# Mutating a minibinder against a CBF/NF-Y histone-fold protein

The target is a eukaryotic transcription factor CBF/NF-Y/archaeal histone domain-containing protein.

Target sequence: MKASVPGTAKISKEAKECVQECVSEFISFITSEAAEKCQMEKRKTIGGEDILYAMLTLGFENYAETLKIHLAKLRQVRSEFLYSVG

Starting binder: QKRRKRREEELASALKLAAGRAAVIAKFKKLIELANAEQGEEVEKFFELDVKTVEKISLQFAKENNTDNPEDQEEFVYLLSILIIIVLIELQ

Predicted complex (target, then binder):
Amino acid sequence: MKASVPGTAKISKEAKECVQECVSEFISFITSEAAEKCQMEKRKTIGGEDILYAMLTLGFENYAETLKIHLAKLRQVRSEFLYSVG
Amino acid sequence: QKRRKRREEELASALKLAAGRAAVIAKFKKLIELANAEQGEEVEKFFELDVKTVEKISLQFAKENNTDNPEDQEEFVYLLSILIIIVLIELQ
Repeated sequence: MKASVPGTAKISKEAKECVQECVSEFISFITSEAAEKCQMEKRKTIGGEDILYAMLTLGFENYAETLKIHLAKLRQVRSEFLYSVG
Repeated sequence: QKRRKRREEELASALKLAAGRAAVIAKFKKLIELANAEQGEEVEKFFELDVKTVEKISLQFAKENNTDNPEDQEEFVYLLSILIIIVLIELQ
């Protein structure tokens, strides 16, 4: 029976749970905006451009520019991989 | 009249979204304040370890919203994980 938790381990677990809750709320906030747009356009899935649109709408425009660069890099690597394999 | 009604609806929507954004940011600031107040060295390891936690949570939401499109799942997880890490670093 493991009833006792070391003080350090307990603090670390509680901190992780707090981060998980904050991260989940943030992701839910962004996803909800993106999902509304996708639903109005009758699309079932949320892609990278939908995330960027939601961020602009929700006032995260500074981060949207950085993520736009990352999305382009991801798609370039994906395209180069498919081309070389294919 | 229709233009004024639409304008009022657009303003109300924008204010609601701005309030939601502020609430999310305030929550992350509170998290960072609590982490900084508790343990300085543990805070650094805390954020390093939580990169993988952010990826797990992002993947869970991606599967719930993109069950039949692996490219959209990949983009979803990638962008949200990067965004959250950037926001956490900037709020420190």

All structures and binding outcomes here are computed predictions, not assay measurements.

## I57E

Binder I57, in helix 2, rests against target Q20, V23 and S24. Is the I57E variant predicted to bind more strongly?

No, far more weakly, and no reliable complex emerges. A charge beside target V23 probably pays heavily for losing water. The starting design remains the current lead.

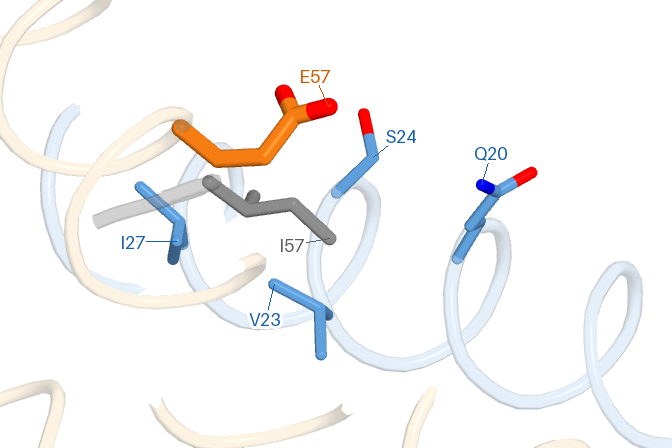
I57E beside target Q20, V23, S24 and I27, with the old side chain gray, the new orange and target residues blue. Each close-up shows one of several predicted models, with close polar atoms joined by dashes; the discussion ignores those that don't recur across predictions.

## F28Y+N66L+E71V

Binder F28, in helix 1, touches target C22, V23 and F26. Its loop residue N66 hydrogen-bonds to the target I46 backbone, and its helix 3 residue E71 pairs with target R78. Would ordering this variant be expected to give a better binder?

No, a far worse one, with no dependable binding geometry. It removes two polar partners and adds a hydroxyl at a hydrophobic patch, but the blame cannot be divided.

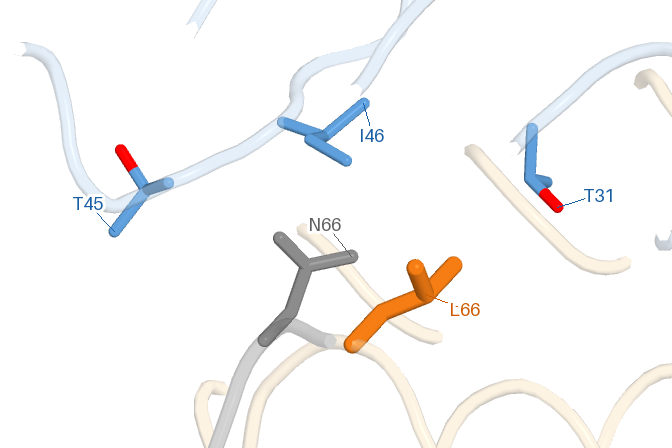
N66L with target T31, T45 and I46.

## F76Y

Binder F76, in helix 3, meets target I27, T31, I46 and I51. Is F76Y predicted to be affinity-enhancing, affinity-reducing or neutral?

Neutral. Tyrosine hydrogen-bonds to target T31 but leaves I27, plausibly an even trade. The current lead stays.

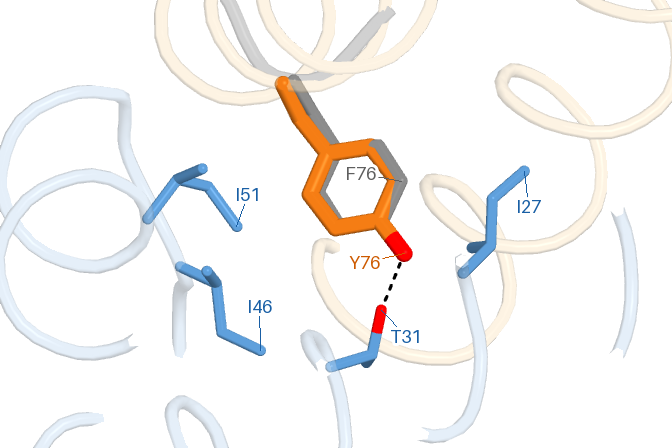
F76Y with target I27, T31, I46 and I51.

## I82K

Binder I82, in helix 3, lies against target L67 and H70. What verdict does I82K get for binding?

Favourable; predicted binding goes up, and this becomes the current lead. Lysine touches the same residues, so contacts don't explain the gain. Perhaps its carbon chain preserves packing while its charge reaches water.

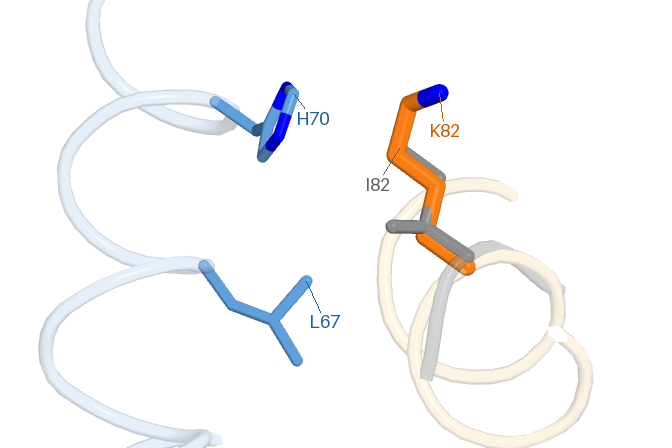
I82K with target L67 and H70.

## F61Y

Binder F61, in helix 2, covers target S24, I27 and S28. If we make F61Y, do we lose predicted affinity?

No, it holds about level. The ring still reaches target I27 and S28, and the hydroxyl finds no target partner. The mutation is not kept.

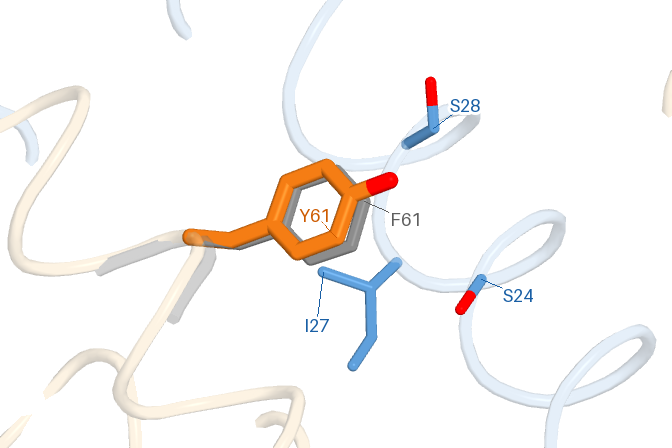
F61Y with target S24, I27 and S28.

## E90L

Binder E90, near the end of helix 3, hydrogen-bonds to target Y63. Is E90L a stronger binder in the prediction?

No, a far weaker one. Leucine touches target Y63 but cannot hydrogen-bond to it. Binder R21 and N66 also lose their bonds to the target backbone, suggesting a wider shift.

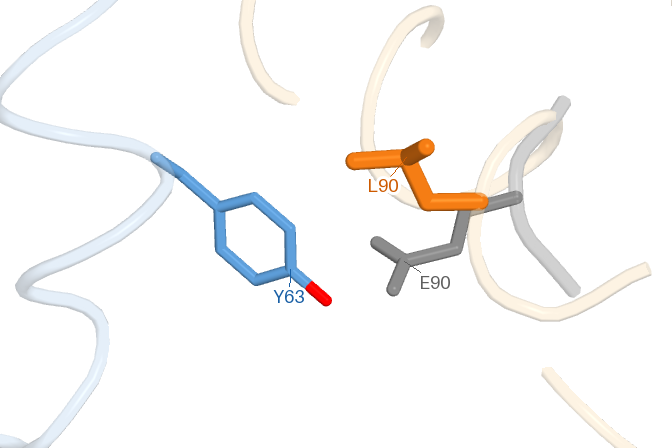
E90L with target Y63.

## S58Y

Binder S58, in helix 2, only grazes target I27. Should we expect a better binder from ordering S58Y?

No, an equivalent one, so the current lead stands. Tyrosine hydrogen-bonds to target T45, but binder R21 loses its bond to target G59, and binder K27 its salt bridge to target E25. These changes may cancel.

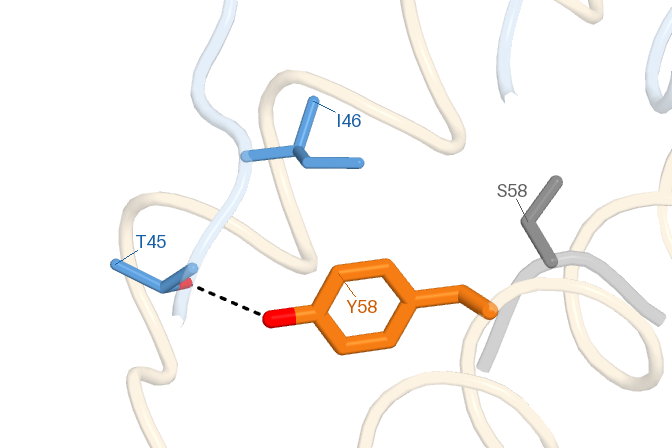
S58Y with target T45 and I46, the old binder laid onto the new pose.

## I84F

Binder I84, in helix 3, contacts target V23, F26 and I27. Does the prediction class I84F as affinity-enhancing, affinity-reducing or neutral?

Strongly affinity-enhancing, making it the current lead. Phenylalanine keeps target V23 and F26 and exchanges I27 for C22, while binder R21 now bonds to the target L58 backbone. The larger ring probably fills this hydrophobic surface better.

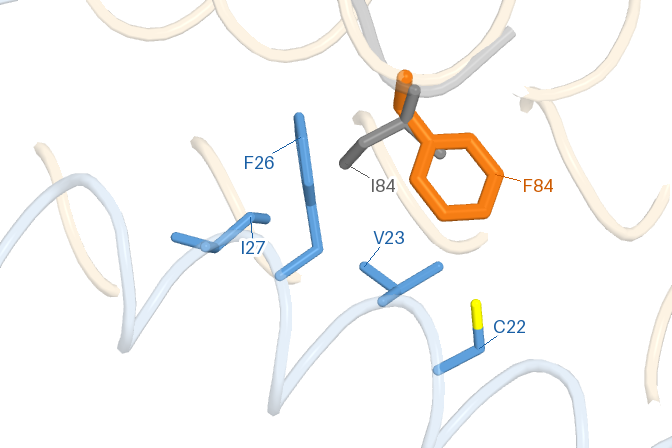
I84F with target C22, V23, F26 and I27.

## K27L

Binder K27, in helix 1, lies along target C22 and E25. What is the predicted verdict on K27L?

Neutral; binding is flat. Leucine keeps both neighbours and adds target E21. The lysine's salt bridge was already absent from the current lead, so its charge probably contributed little. The mutation is dropped.

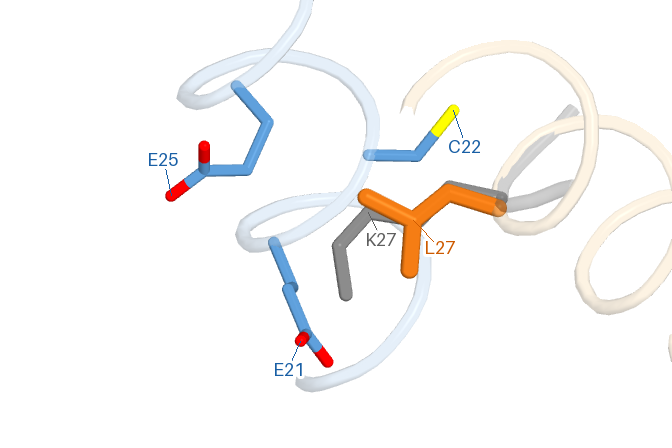
K27L with target E21, C22 and E25.

## L83H

Binder L83, in helix 3, sits among target F26, M55, Y63 and L67. Does L83H cost us predicted affinity?

Yes, it falls sharply. Histidine keeps those neighbours and adds target F60, but its polar nitrogens probably suit this oily pocket poorly. Touching more residues need not mean fitting better.

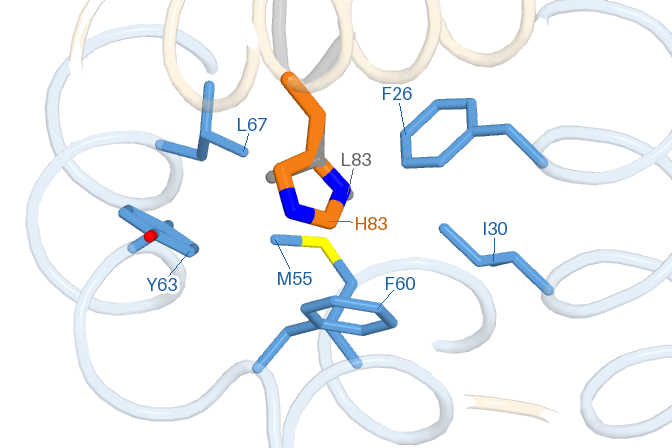
L83H with target F26, I30, M55, F60, Y63 and L67.

## L17I+L34H+V87I

In helix 1, binder L17 touches target L58, and binder L34 touches target E14, A15 and C18. Binder V87, in helix 3, meets target Y63. Is this variant modelled as a stronger binder?

Yes, stronger, and all three mutations enter the current lead. Binder I17 keeps target L58, binder H34 keeps target A15 and C18, and binder I87 adds target F60. Fuller hydrophobic packing could help, but no single mutation can be credited.

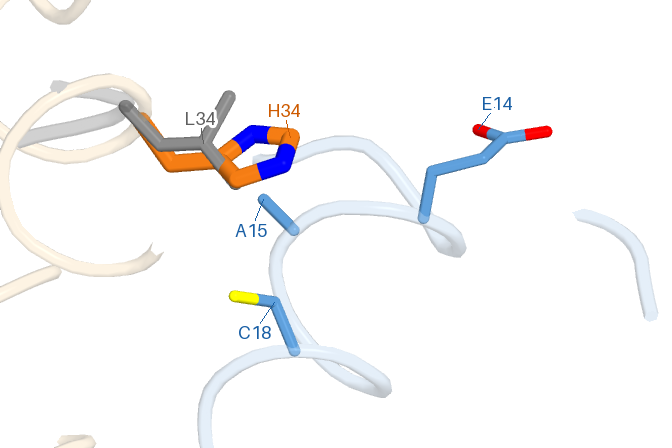
L34H with target E14, A15 and C18.

## L83H with L17I+L34H+V87I in place

Binder L83 still faces target F26, M55, Y63 and L67. Would ordering L83H now be expected to improve the binder?

No, it gives a worse one. Histidine again adds target F60, while other helix 3 contacts slip, including binder L80 with target I51. Polarity in a hydrophobic pocket remains the likely cause.

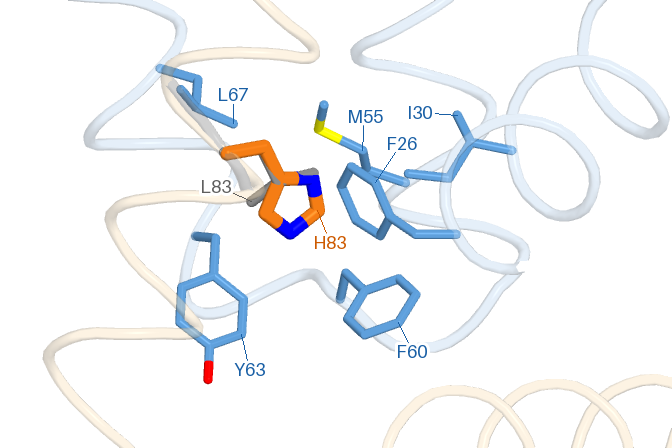
L83H with target F26, I30, M55, F60, Y63 and L67.

## V24I

Binder V24, in helix 1, touches target E25, F26 and F29. Where does V24I fall: predicted to enhance affinity, reduce it or stay neutral?

Neutral. The extra carbon reaches no new target residue and apparently adds little. Valine stays.

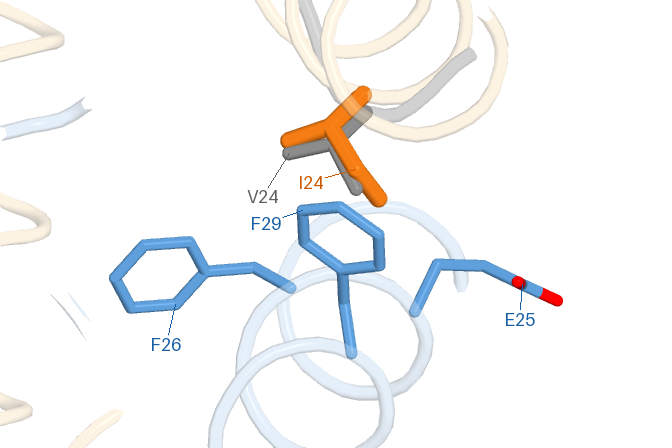
V24I with target E25, F26 and F29.

## L49Y

Binder L49, in helix 2, leans on target K16. What verdict would you give L49Y?

Neutral; predicted binding is flat. Tyrosine adds target I11 and V19 and a hydrogen bond to Q20, while binder L31 loses target C18. The contacts don't clearly explain the lack of gain. The current lead is unchanged.

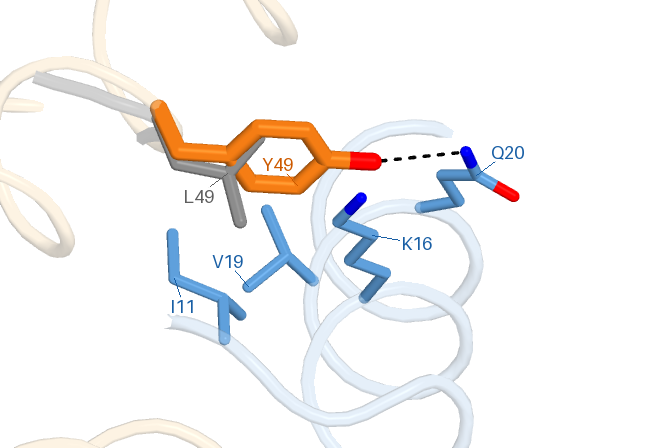
L49Y with target I11, K16, V19 and Q20.

## K27A+T53Y+I57M

Binder K27 touches target C22 and E25. In helix 2, binder T53 meets target V19, Q20 and V23, and binder I57 meets target V23 and I27. Do these mutations lose us affinity?

Yes, predicted affinity falls. Alanine gives up target E25, methionine gives up target I27, and tyrosine gains no neighbours. Binder F61 also leaves target I27 and S28. Helix 2 may be displaced, though no mutation is isolated as the cause.

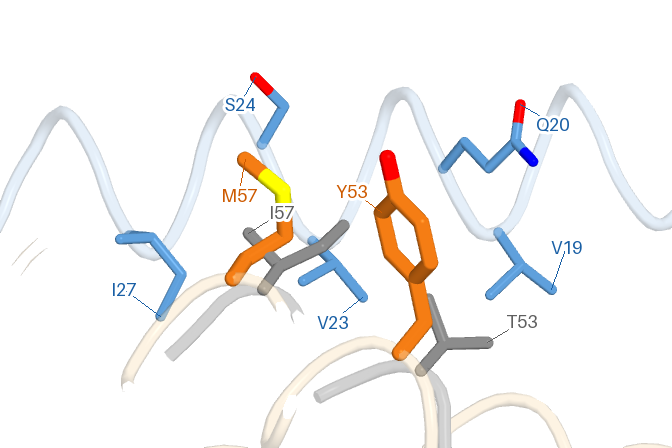
T53Y+I57M with target V19, Q20, V23, S24 and I27.

## K30M+N66F+L83A

Binder K30, in helix 1, brushes target C18. Binder N66 hydrogen-bonds to target I46, and binder L83 occupies the pocket beside target F26. Is this variant predicted to bind more strongly?

No, about as well, so it is not kept. Methionine remains marginal, phenylalanine touches target T45 and I46 without the bond, and alanine keeps target F26, M55 and L67 but loses Y63. Position 83 may tolerate shrinking better than polarity, although the other mutations could mask a cost.

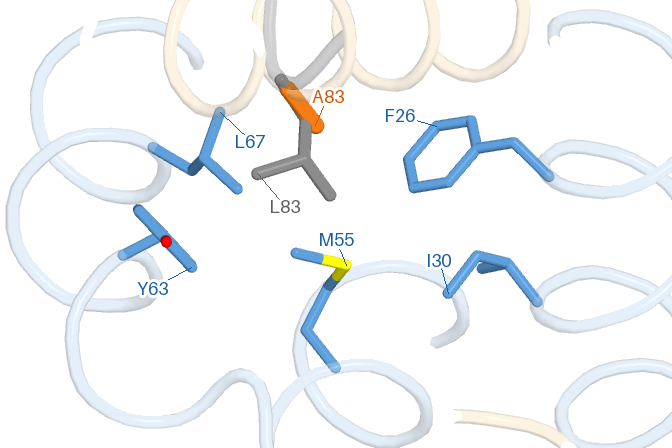
L83A with target F26, I30, M55, Y63 and L67.

## What this target wants

The best design carries L17I+L34H+I82K+I84F+V87I and is predicted to bind far better than the start, with a confidently modelled interface.

Final binder: QKRRKRREEELASALKIAAGRAAVIAKFKKLIEHANAEQGEEVEKFFELDVKTVEKISLQFAKENNTDNPEDQEEFVYLLSKLFIIILIELQ

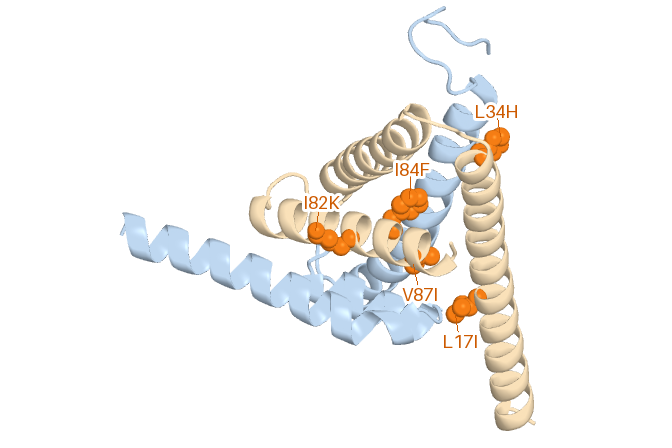
The final complex, with the target pale blue, the binder pale orange and side chains that differ from the start as orange spheres.

The predictions favor a hydrophobic interface centred on binder helix 3. Binder F76, L79 and L80 gather around target I51, binder L83 and I87 meet target Y63, and phenylalanine at binder 84, the largest single gain, covers target C22, V23 and F26. Binder V24, F28, L31, I57 and F61 extend that surface from the other helices.

Around it, the predictions favor lysine over isoleucine at binder 82 and glutamate over leucine at 90, although E90's hydrogen bond is absent from the final model. Binder E71, E74 and E75 pair with target R78, and binder D72 bonds to target T45, but none is tested alone.

The predictions argue against glutamate at binder 57 and histidine at 83, suggesting that both sites want nonpolar side chains. Tyrosine at binder 49, 58, 61 or 76 brings no predicted gain, even where it adds a hydrogen bond.